Researcher: What are the two starting sequences?
Target, the kinase RsbW from Clostridia, possibly one domain of it: MNSNTVDLHIPGGESMRLVARLATVGYIASAGLTLDEAEDMKIAVAEALGAVGGERLHVQFSTADGAVEIAVVGDGKGRPREEVESEIARYVLRSLADEVEIEENGAGQIGSIRMKKRLSGGA
Starting binder, a 65-residue minibinder: SEEEREEMLMLYYEILKKLEEISEKTNDEELKRRIKRIFKEAVSAFWAGDEEALERIGEKVLELS

Co-folded model of the target and the binder:
């Protein structure tokens, strides 16, 4: 099994976040997730792309060790998100991904999210 | 408007919390699957900015409780 890693370095505007969502759909289609697992990850990534602030974003897709991992990392320069929005994001991500790592920058803003979904048939 | 956005965010939060509460209290696997479907619908409606859909989902969730 090859570890297939794709990196996107994009401006953090809404049009480029939409491009990242479309790239997520394309990447997930080839990753071996079940339909239900793929739907969970698409929604989780959309939430993550909405939650991570930044004027520039780094989105990484990878598949290794029987899991799909997607990371969204911001540069810390975006508009601050409300505390309740951050709490919702954490909640949604934990509900839909098998593993979630969330890192905050100052003032409680989410600076990066790393989420993982295990392949149910590929263990 | 900002007031509408805040109301939509709070409705979204309340829906998600209520769905979790219901799911944790039941052993009915069919109900758990239904709850997960509703959860995904709420997330999608929120990100689409579809307040009317989110309100309909909130009503559906109240009927479950």
């Amino acid at each position: 099994m090859n570890s297939n890693t794709v990196d996107l370095h994009i401006p953090g505007g809404e049009s480029m976040r939409l491009v990242a969502r479309l790239a997520t759909v394309g990447y997930i289609a080839s990753a071996g997730l079940t339909l239900d697992e793929a739907e969970d990850m698409k929604i989780a990534v959309a939430e993550a792309l909405g939650a991570v602030g930044g004027e520039r974003l780094h989105v990484q897709f990878s598949t290794a060790d029987g899991a799909v991992e997607i990371a969204v990392v911001g540069d810390g320069k975006g508009r601050p998100r409300e505390e309740v929005e951050s709490e919702i994001a954490r909640y949604v991500l934990r509900s839909l991904a098998d593993e979630v790592e969330i890192e905050e920058n100052g003032a409680g803003q989410i600076g990066s999210i790393r989420m993982k979904k295990r392949l149910s048939g590929g263990a | 408007s900002e007031e509408e956005r805040e109301e939509m965010l709070m409705l979204y939060y309340e829906i998600l919390k209520k769905l979790e509460e219901i799911s944790e209290k039941t052993n009915d696997e069919e109900l758990k699957r239904r709850i997960k479907r509703i959860f995904k619908e709420a997330v999608s409606a929120f990100w689409a900015g579809d307040e009317e859909a989110l309100e309909r989902i909130g009503e559906k969730v109240l009927e479950l409780s």

Modeller: An interface score from a structure prediction model underlies every effect described here, and the structures are computed too; nothing is measured. Whether any of these designs really binds is unknown.

Researcher: What does the site look like?

Modeller: It is mostly helical. One target stretch, D36 to E47, is acidic, with I43 and A46 among the charges. The other, V84 to L96, offers V84, I88, Y91, V92 and L96, plus acidic E85 and E87. K117 sits on a nearby strand. Binder helix 1 meets the second stretch and reaches E47 through Y12. In helix 2, K36 and K40 face the acids, F39 and V43 cover greasy surface, and W47 sits by E47. That starting design is the first baseline.

Researcher: The first variant is Y12W + K17I + E20Y, all in helix 1. What happens?

Modeller: It is inferior by the score, so the baseline stays. There, Y12 hydrogen-bonds to the target's E47 and packs on I88, E20 lies against Y91, and K17 has no lasting contact. The variant isn't placed with confidence, so its new contacts can't be read, nor can the three substitutions be told apart.

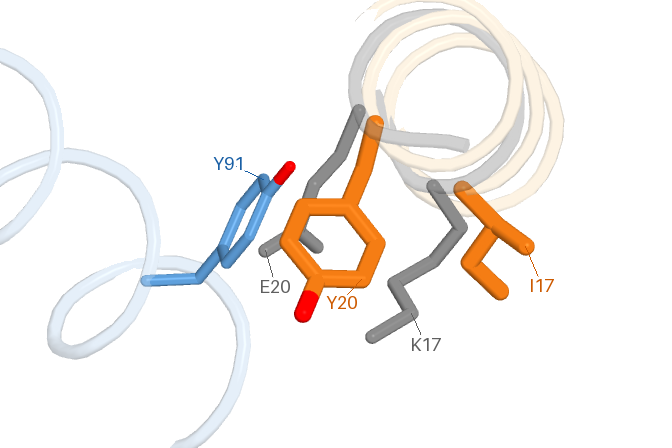
Close-up of E20Y and K17I near target Y91, laid onto the earlier design's pose, with old side chains gray, new ones orange and the target blue. Dashes in these pictures mark polar contacts in a single prediction; some don't hold up in repeat predictions, and the text doesn't count them.

Researcher: Next, Y13N + E20D in helix 1, with K40N in helix 2. Does shortening these side chains matter?

Modeller: The score hardly moves, and the baseline is kept. Y13 packs on the target's V84, E87 and I88 and hydrogen-bonds to E87; N13 keeps only V84 and I88. D20 still touches Y91 and adds a hydrogen bond to it. K40 makes salt bridges with D36, E39 and D40, which neutral N40 cannot, though it still touches I43. Binder R5 gains a salt bridge with E85, which may help offset the losses.

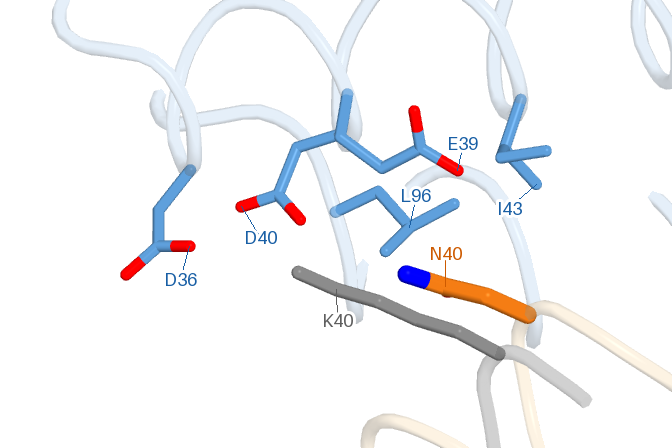
Close-up of K40N with target residues D36, E39, D40, I43 and L96.

Researcher: What about L9I + Y12R + E20N, all on helix 1?

Modeller: This variant is level with the baseline, which remains in place. L9 packs on the target's V84 and E85, while I9 makes only marginal contact there. R12 keeps I88 and exchanges the tyrosine's hydrogen bond to E47 for a salt bridge, as expected when a positive side chain meets an acid. N20 stays against Y91. Small gains and losses elsewhere leave no single substitution to credit or blame.

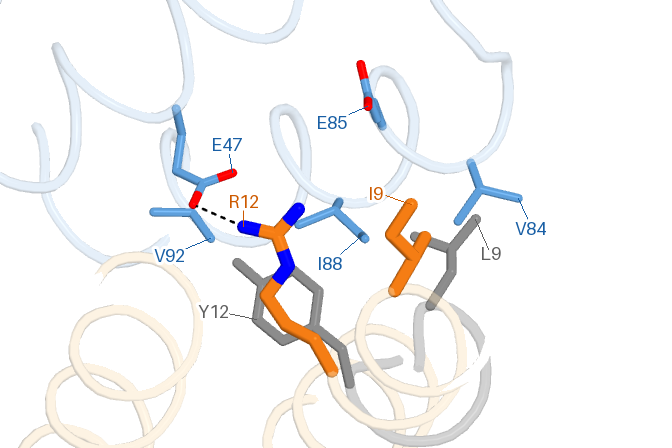
Close-up of Y12R and L9I with target residues E47, V84, E85, I88 and V92.

Researcher: And Y12W + E20S + K40A?

Modeller: It is predicted to destabilize the complex, so none of it is carried forward. The baseline has Y12 on E47 and I88, E20 on Y91, and K40 bridging D36, E39 and D40. The variant's placement is too uncertain to show what replaces them. Alanine has no charge to offer those three acids, a plausible part of the loss, but the other two substitutions came with it.

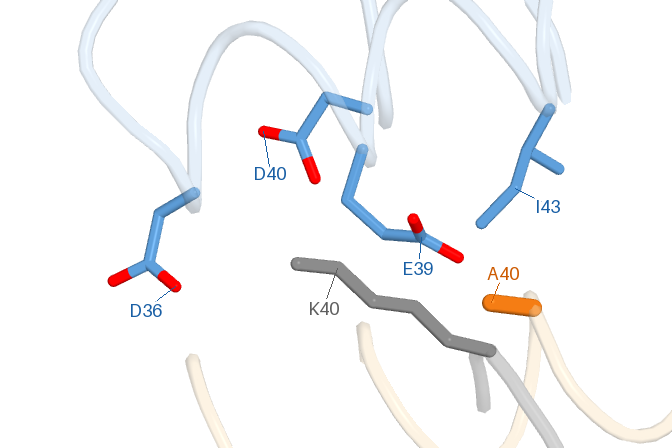
Close-up of K40A with target residues D36, E39, D40 and I43.

Researcher: Now L9Y + Y12A in helix 1, and V43A in helix 2. How does it fare?

Modeller: Inferior by the score; the baseline is unchanged. L9 covers V84 and E85, Y12 holds E47 and I88, and V43 fills in against I43 and V92. Two of the substitutions cut side chains down to a methyl group, so lost packing may contribute. With no trustworthy pose for the variant, that can't be checked.

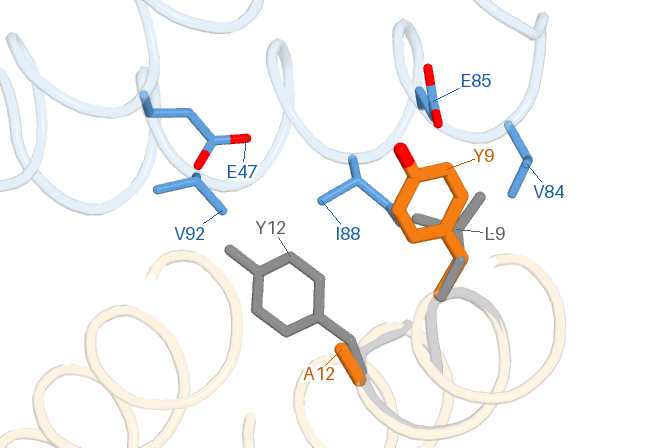
Close-up of L9Y and Y12A, laid onto the earlier design's pose, with target residues E47, V84, E85, I88 and V92.

Researcher: Y13N returns, this time with F39G + W47Q in helix 2. What does the score say?

Modeller: The variant is predicted to destabilize the complex, and the baseline stands. Three aromatic side chains go at once: Y13 from V84, E87 and I88; F39 from Y91, V92, S95 and L96; and W47 from E47 and G50. Losing that much nonpolar surface is a likely cause, though the model can't settle on a pose and the shares stay unknown.

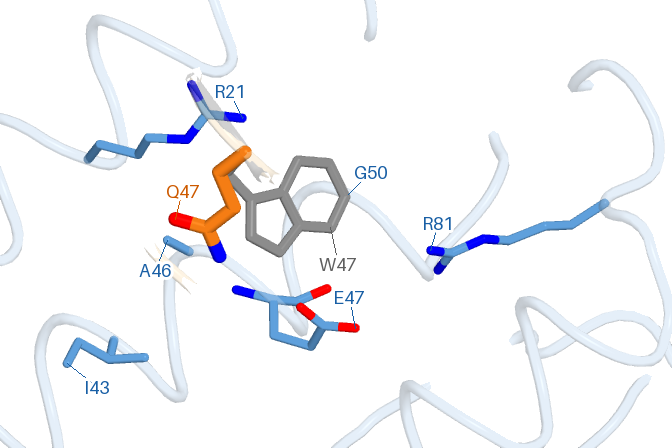
Close-up of W47Q, laid onto the earlier design's pose, with target residues R21, I43, A46, E47, G50 and R81.

Researcher: A single substitution now: S44L in helix 2. S44 sits at the edge of the site, close to the target's I43. Does it change anything?

Modeller: It is superior by the score and becomes the new baseline. S44 makes only glancing contact with I43, whereas L44 packs against it. A greasy side chain beside isoleucine is a sensible match, and here nothing else is altered. The one blemish is that binder E6 now lies near the target's E82, two like charges.

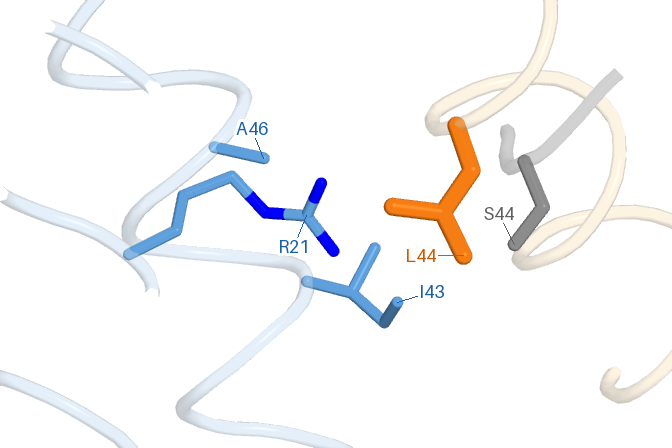
Close-up of S44L with target residues R21, I43 and A46.

Researcher: On that baseline, L9F alone. Does an aromatic ring do more than leucine?

Modeller: No difference worth acting on, so L9 stays. F9 packs on V84 and E85 just as L9 does, and the E6–E82 clash of charges disappears. Both side chains are large and nonpolar, which probably explains why they are interchangeable here.

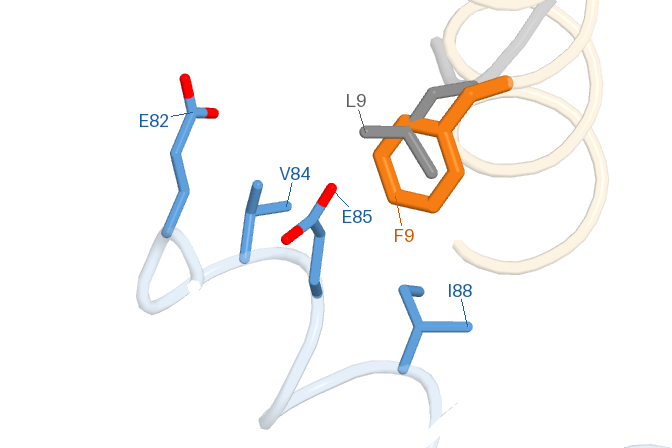
Close-up of L9F with target residues E82, V84, E85 and I88.

Researcher: R5Y, near the start of helix 1. R5 has no lasting contact in the baseline. What does tyrosine do?

Modeller: It is predicted to stabilize the complex, and Y5 joins the baseline. The new side chain packs on the target's E85 and hydrogen-bonds to it. Tyrosine can do both because it pairs a ring with a hydroxyl, and as the only substitution it accounts for the gain.

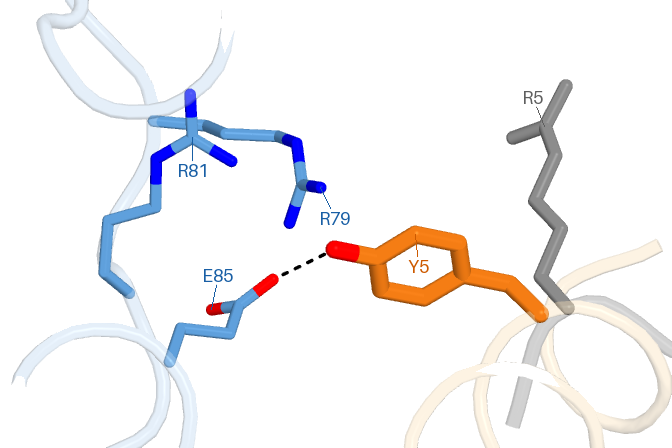
Close-up of R5Y with target residues R79, R81 and E85.

Researcher: Then Y12K + Y13V in helix 1, with K36N in helix 2?

Modeller: Far inferior by the score; the baseline holds. Y12 contacts E47 and I88, and Y13 contacts V84, E87 and I88. K36 forms a salt bridge with D40, although it also sits near the like-charged K117. Asparagine gives up K36's charge, which may hurt beside D40, but the variant has no dependable pose and the three effects can't be separated.

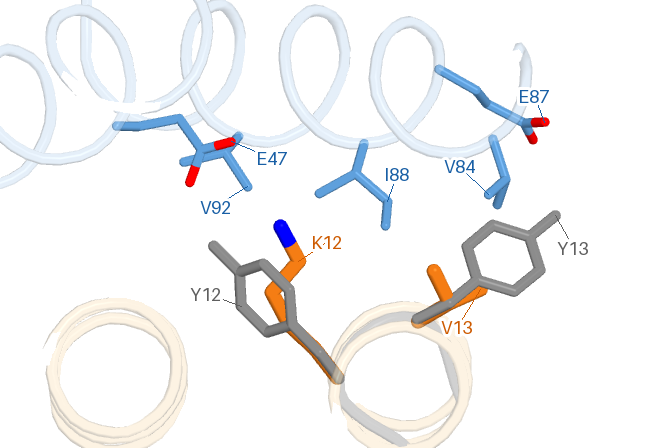
Close-up of Y13V and Y12K, laid onto the earlier design's pose, with target residues E47, V84, E87, I88 and V92.

Researcher: Y5F removes just the hydroxyl from the new tyrosine. Is the ring enough?

Modeller: Not by this prediction: the variant is inferior, and Y5 stays. F5 still packs on E85 but loses the hydrogen bond. Since the ring contact survives, the hydroxyl's polar contact with the acid is the likely source of the difference.

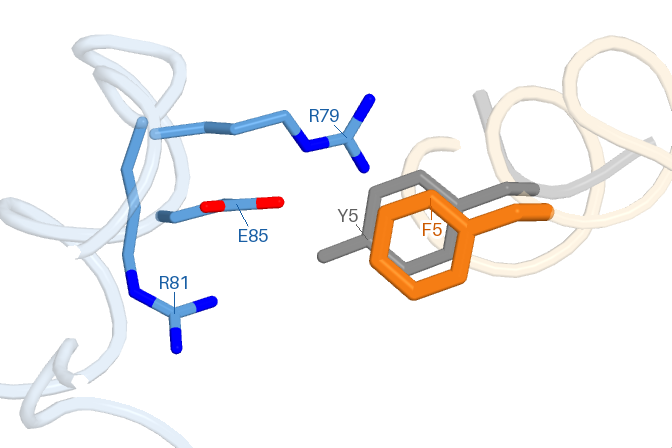
Close-up of Y5F with target residues R79, R81 and E85.

Researcher: Y13L + E20H in helix 1, plus N27K in the loop. Where does that land?

Modeller: It is superior by the score, and all three substitutions enter the baseline. Y13 touches V84, E87 and I88 and hydrogen-bonds to E87; L13 gives up that bond and packs on E87, I88 and Y91. H20 stays on Y91, as E20 did, and residue 27 has no lasting target contact either way. Nearby, M10, K17 and K36 gain packing, while Y12 loses its hydrogen bond to E47. Leucine's fit to the greasy surface may help, but the gain belongs to the set.

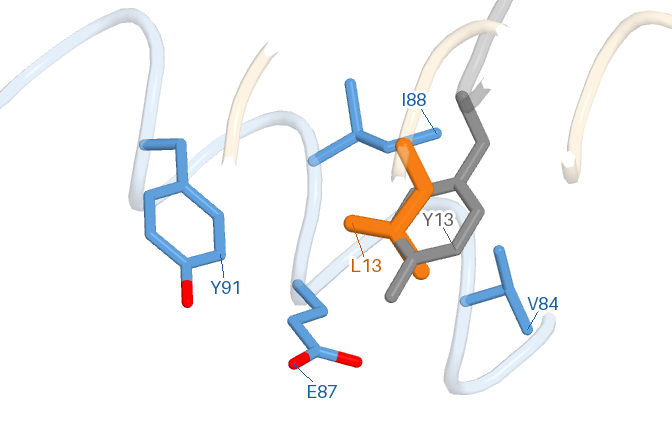
Close-up of Y13L with target residues V84, E87, I88 and Y91.

Researcher: K18T + F39V + F46N: one in helix 1, two in helix 2. Can the interface spare the F39 ring?

Modeller: In this combination, yes: the variant is predicted to stabilize the complex and is the new baseline. F39 packs on Y91, V92 and S95, while the smaller V39 keeps only S95. L16 gains contact with I88 and V92. Residues 18 and 46 have no lasting target contact before or after, so the contacts don't show which substitution helps.

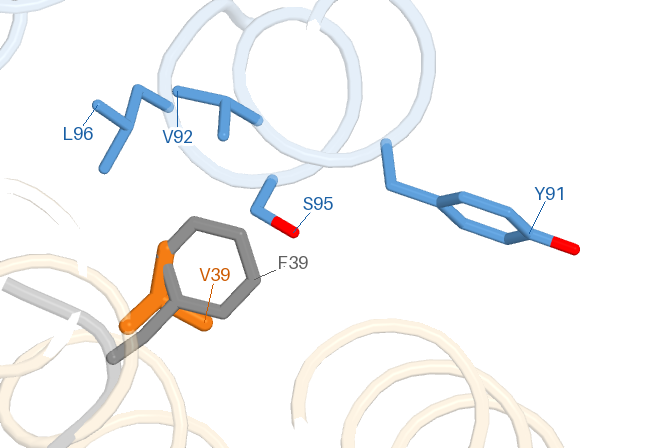
Close-up of F39V with target residues Y91, V92, S95 and L96.

Researcher: V43A, now by itself. Is valine needed there?

Modeller: The prediction says so: the variant is inferior, and V43 remains. V43 packs on the target's I43 and V92, but A43 only grazes I43 and E47. Y12 regains its hydrogen bond to E47, yet the score still falls. Alanine is probably too small to fill the space.

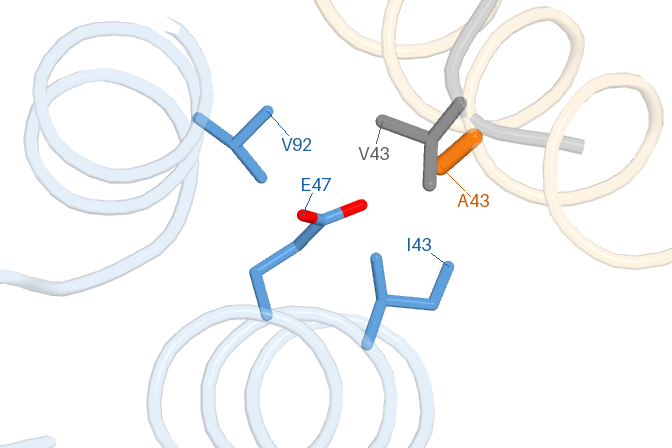
Close-up of V43A with target residues I43, E47 and V92.

Researcher: V39M puts a longer nonpolar side chain at position 39. Does the extra reach count?

Modeller: It does not pay here. The variant is inferior by the score, so V39 stays. V39 packs on S95; M39 keeps that and adds V92. The contacts alone would suggest an improvement, so they don't explain this result.

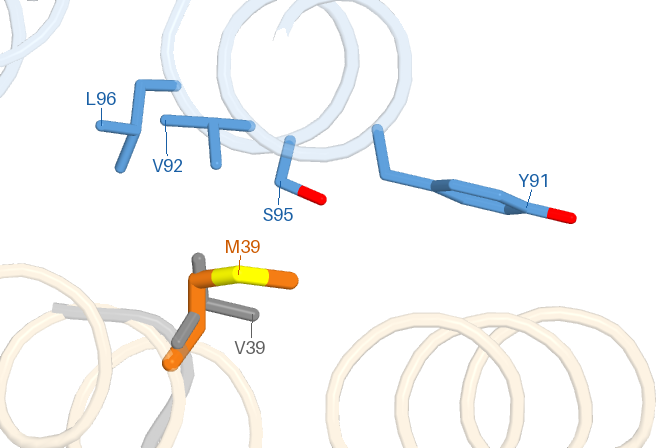
Close-up of V39M with target residues Y91, V92, S95 and L96.

Researcher: M10Q + S23D in helix 1, with V43A again in helix 2?

Modeller: Strongly destabilizing by prediction, and the baseline is kept. M10's slight contact with V84 vanishes, D23 gains packing and a hydrogen bond at Y91, and V43 again gives way to an alanine with only faint contacts. The whole binder also shifts: Y5 loses its hydrogen bond to E85 and Y12 its packing on I88. V43A is inferior alone, so it may contribute, but the larger drop belongs to the combination.

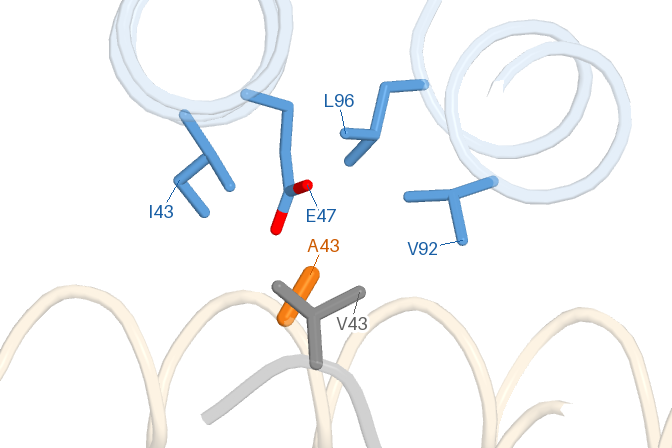
Close-up of V43A in the M10Q + S23D + V43A variant with target residues I43, E47, V92 and L96.

Researcher: Y12Q + L13N in helix 1 and K40Y in helix 2?

Modeller: Far inferior by the score, and the baseline stands. Y12 packs on I88, L13 covers V84, E87, I88 and Y91, and K40 bridges D36, E39 and D40 while touching I43 and L96. The substitutions put polar groups on a greasy surface and remove a positive charge from an acidic one, a plausible cause. No reliable pose remains to apportion it.

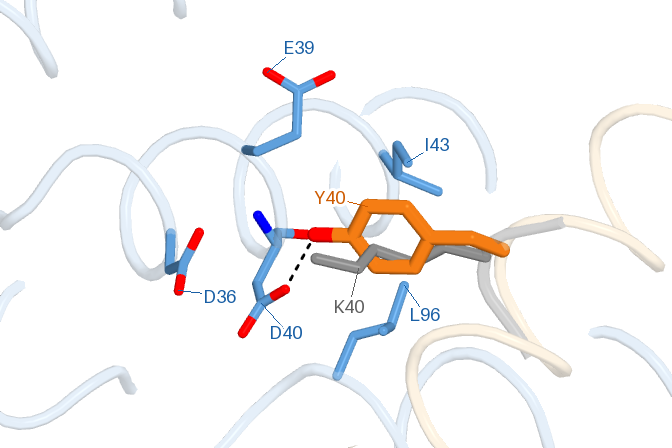
Close-up of K40Y with target residues D36, E39, D40, I43 and L96.

Researcher: Which design is best overall?

Modeller: The baseline that stands after K18T + F39V + F46N. It carries R5Y, Y13L, K18T, E20H, N27K, F39V, S44L and F46N, and is far superior to the start by the score, with a confidently predicted interface.
Best design: SEEEYEEMLMLYLEILKTLHEISEKTKDEELKRRIKRIVKEAVLANWAGDEEALERIGEKVLELS

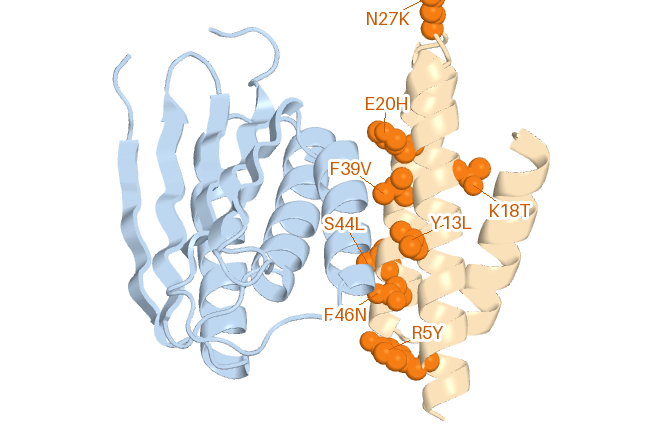
The whole final complex, target pale blue and binder pale orange, with side chains that differ from the start as orange spheres.

Researcher: So what does this target want from a binder?

Modeller: The predictions favor a nonpolar core with polar contacts around it. The clearest lessons come from single substitutions. Position 5 favors tyrosine, whose hydroxyl matters beside E85. Position 44 favors leucine over serine against I43. Position 43 needs valine's bulk between I43 and V92, so avoid alanine. Position 9 accepts leucine or phenylalanine. Position 39 favors valine over methionine, for reasons the contacts don't reveal.

Other lessons are less certain because substitutions came together. Leucine at 13 suits V84, I88 and Y91, and histidine at 20 is compatible with Y91. Tyrosine at 12 is a sound default: arginine holds level in one combination, while every set with tryptophan, alanine, lysine or glutamine there scores lower. Lysines at 36 and 40 match D36, E39 and D40; asparagine at 40 is tolerated once, but sets with alanine or tyrosine there fall. Keeping W47 near E47 also seems prudent. Above all, avoid stripping several of these contacts at once.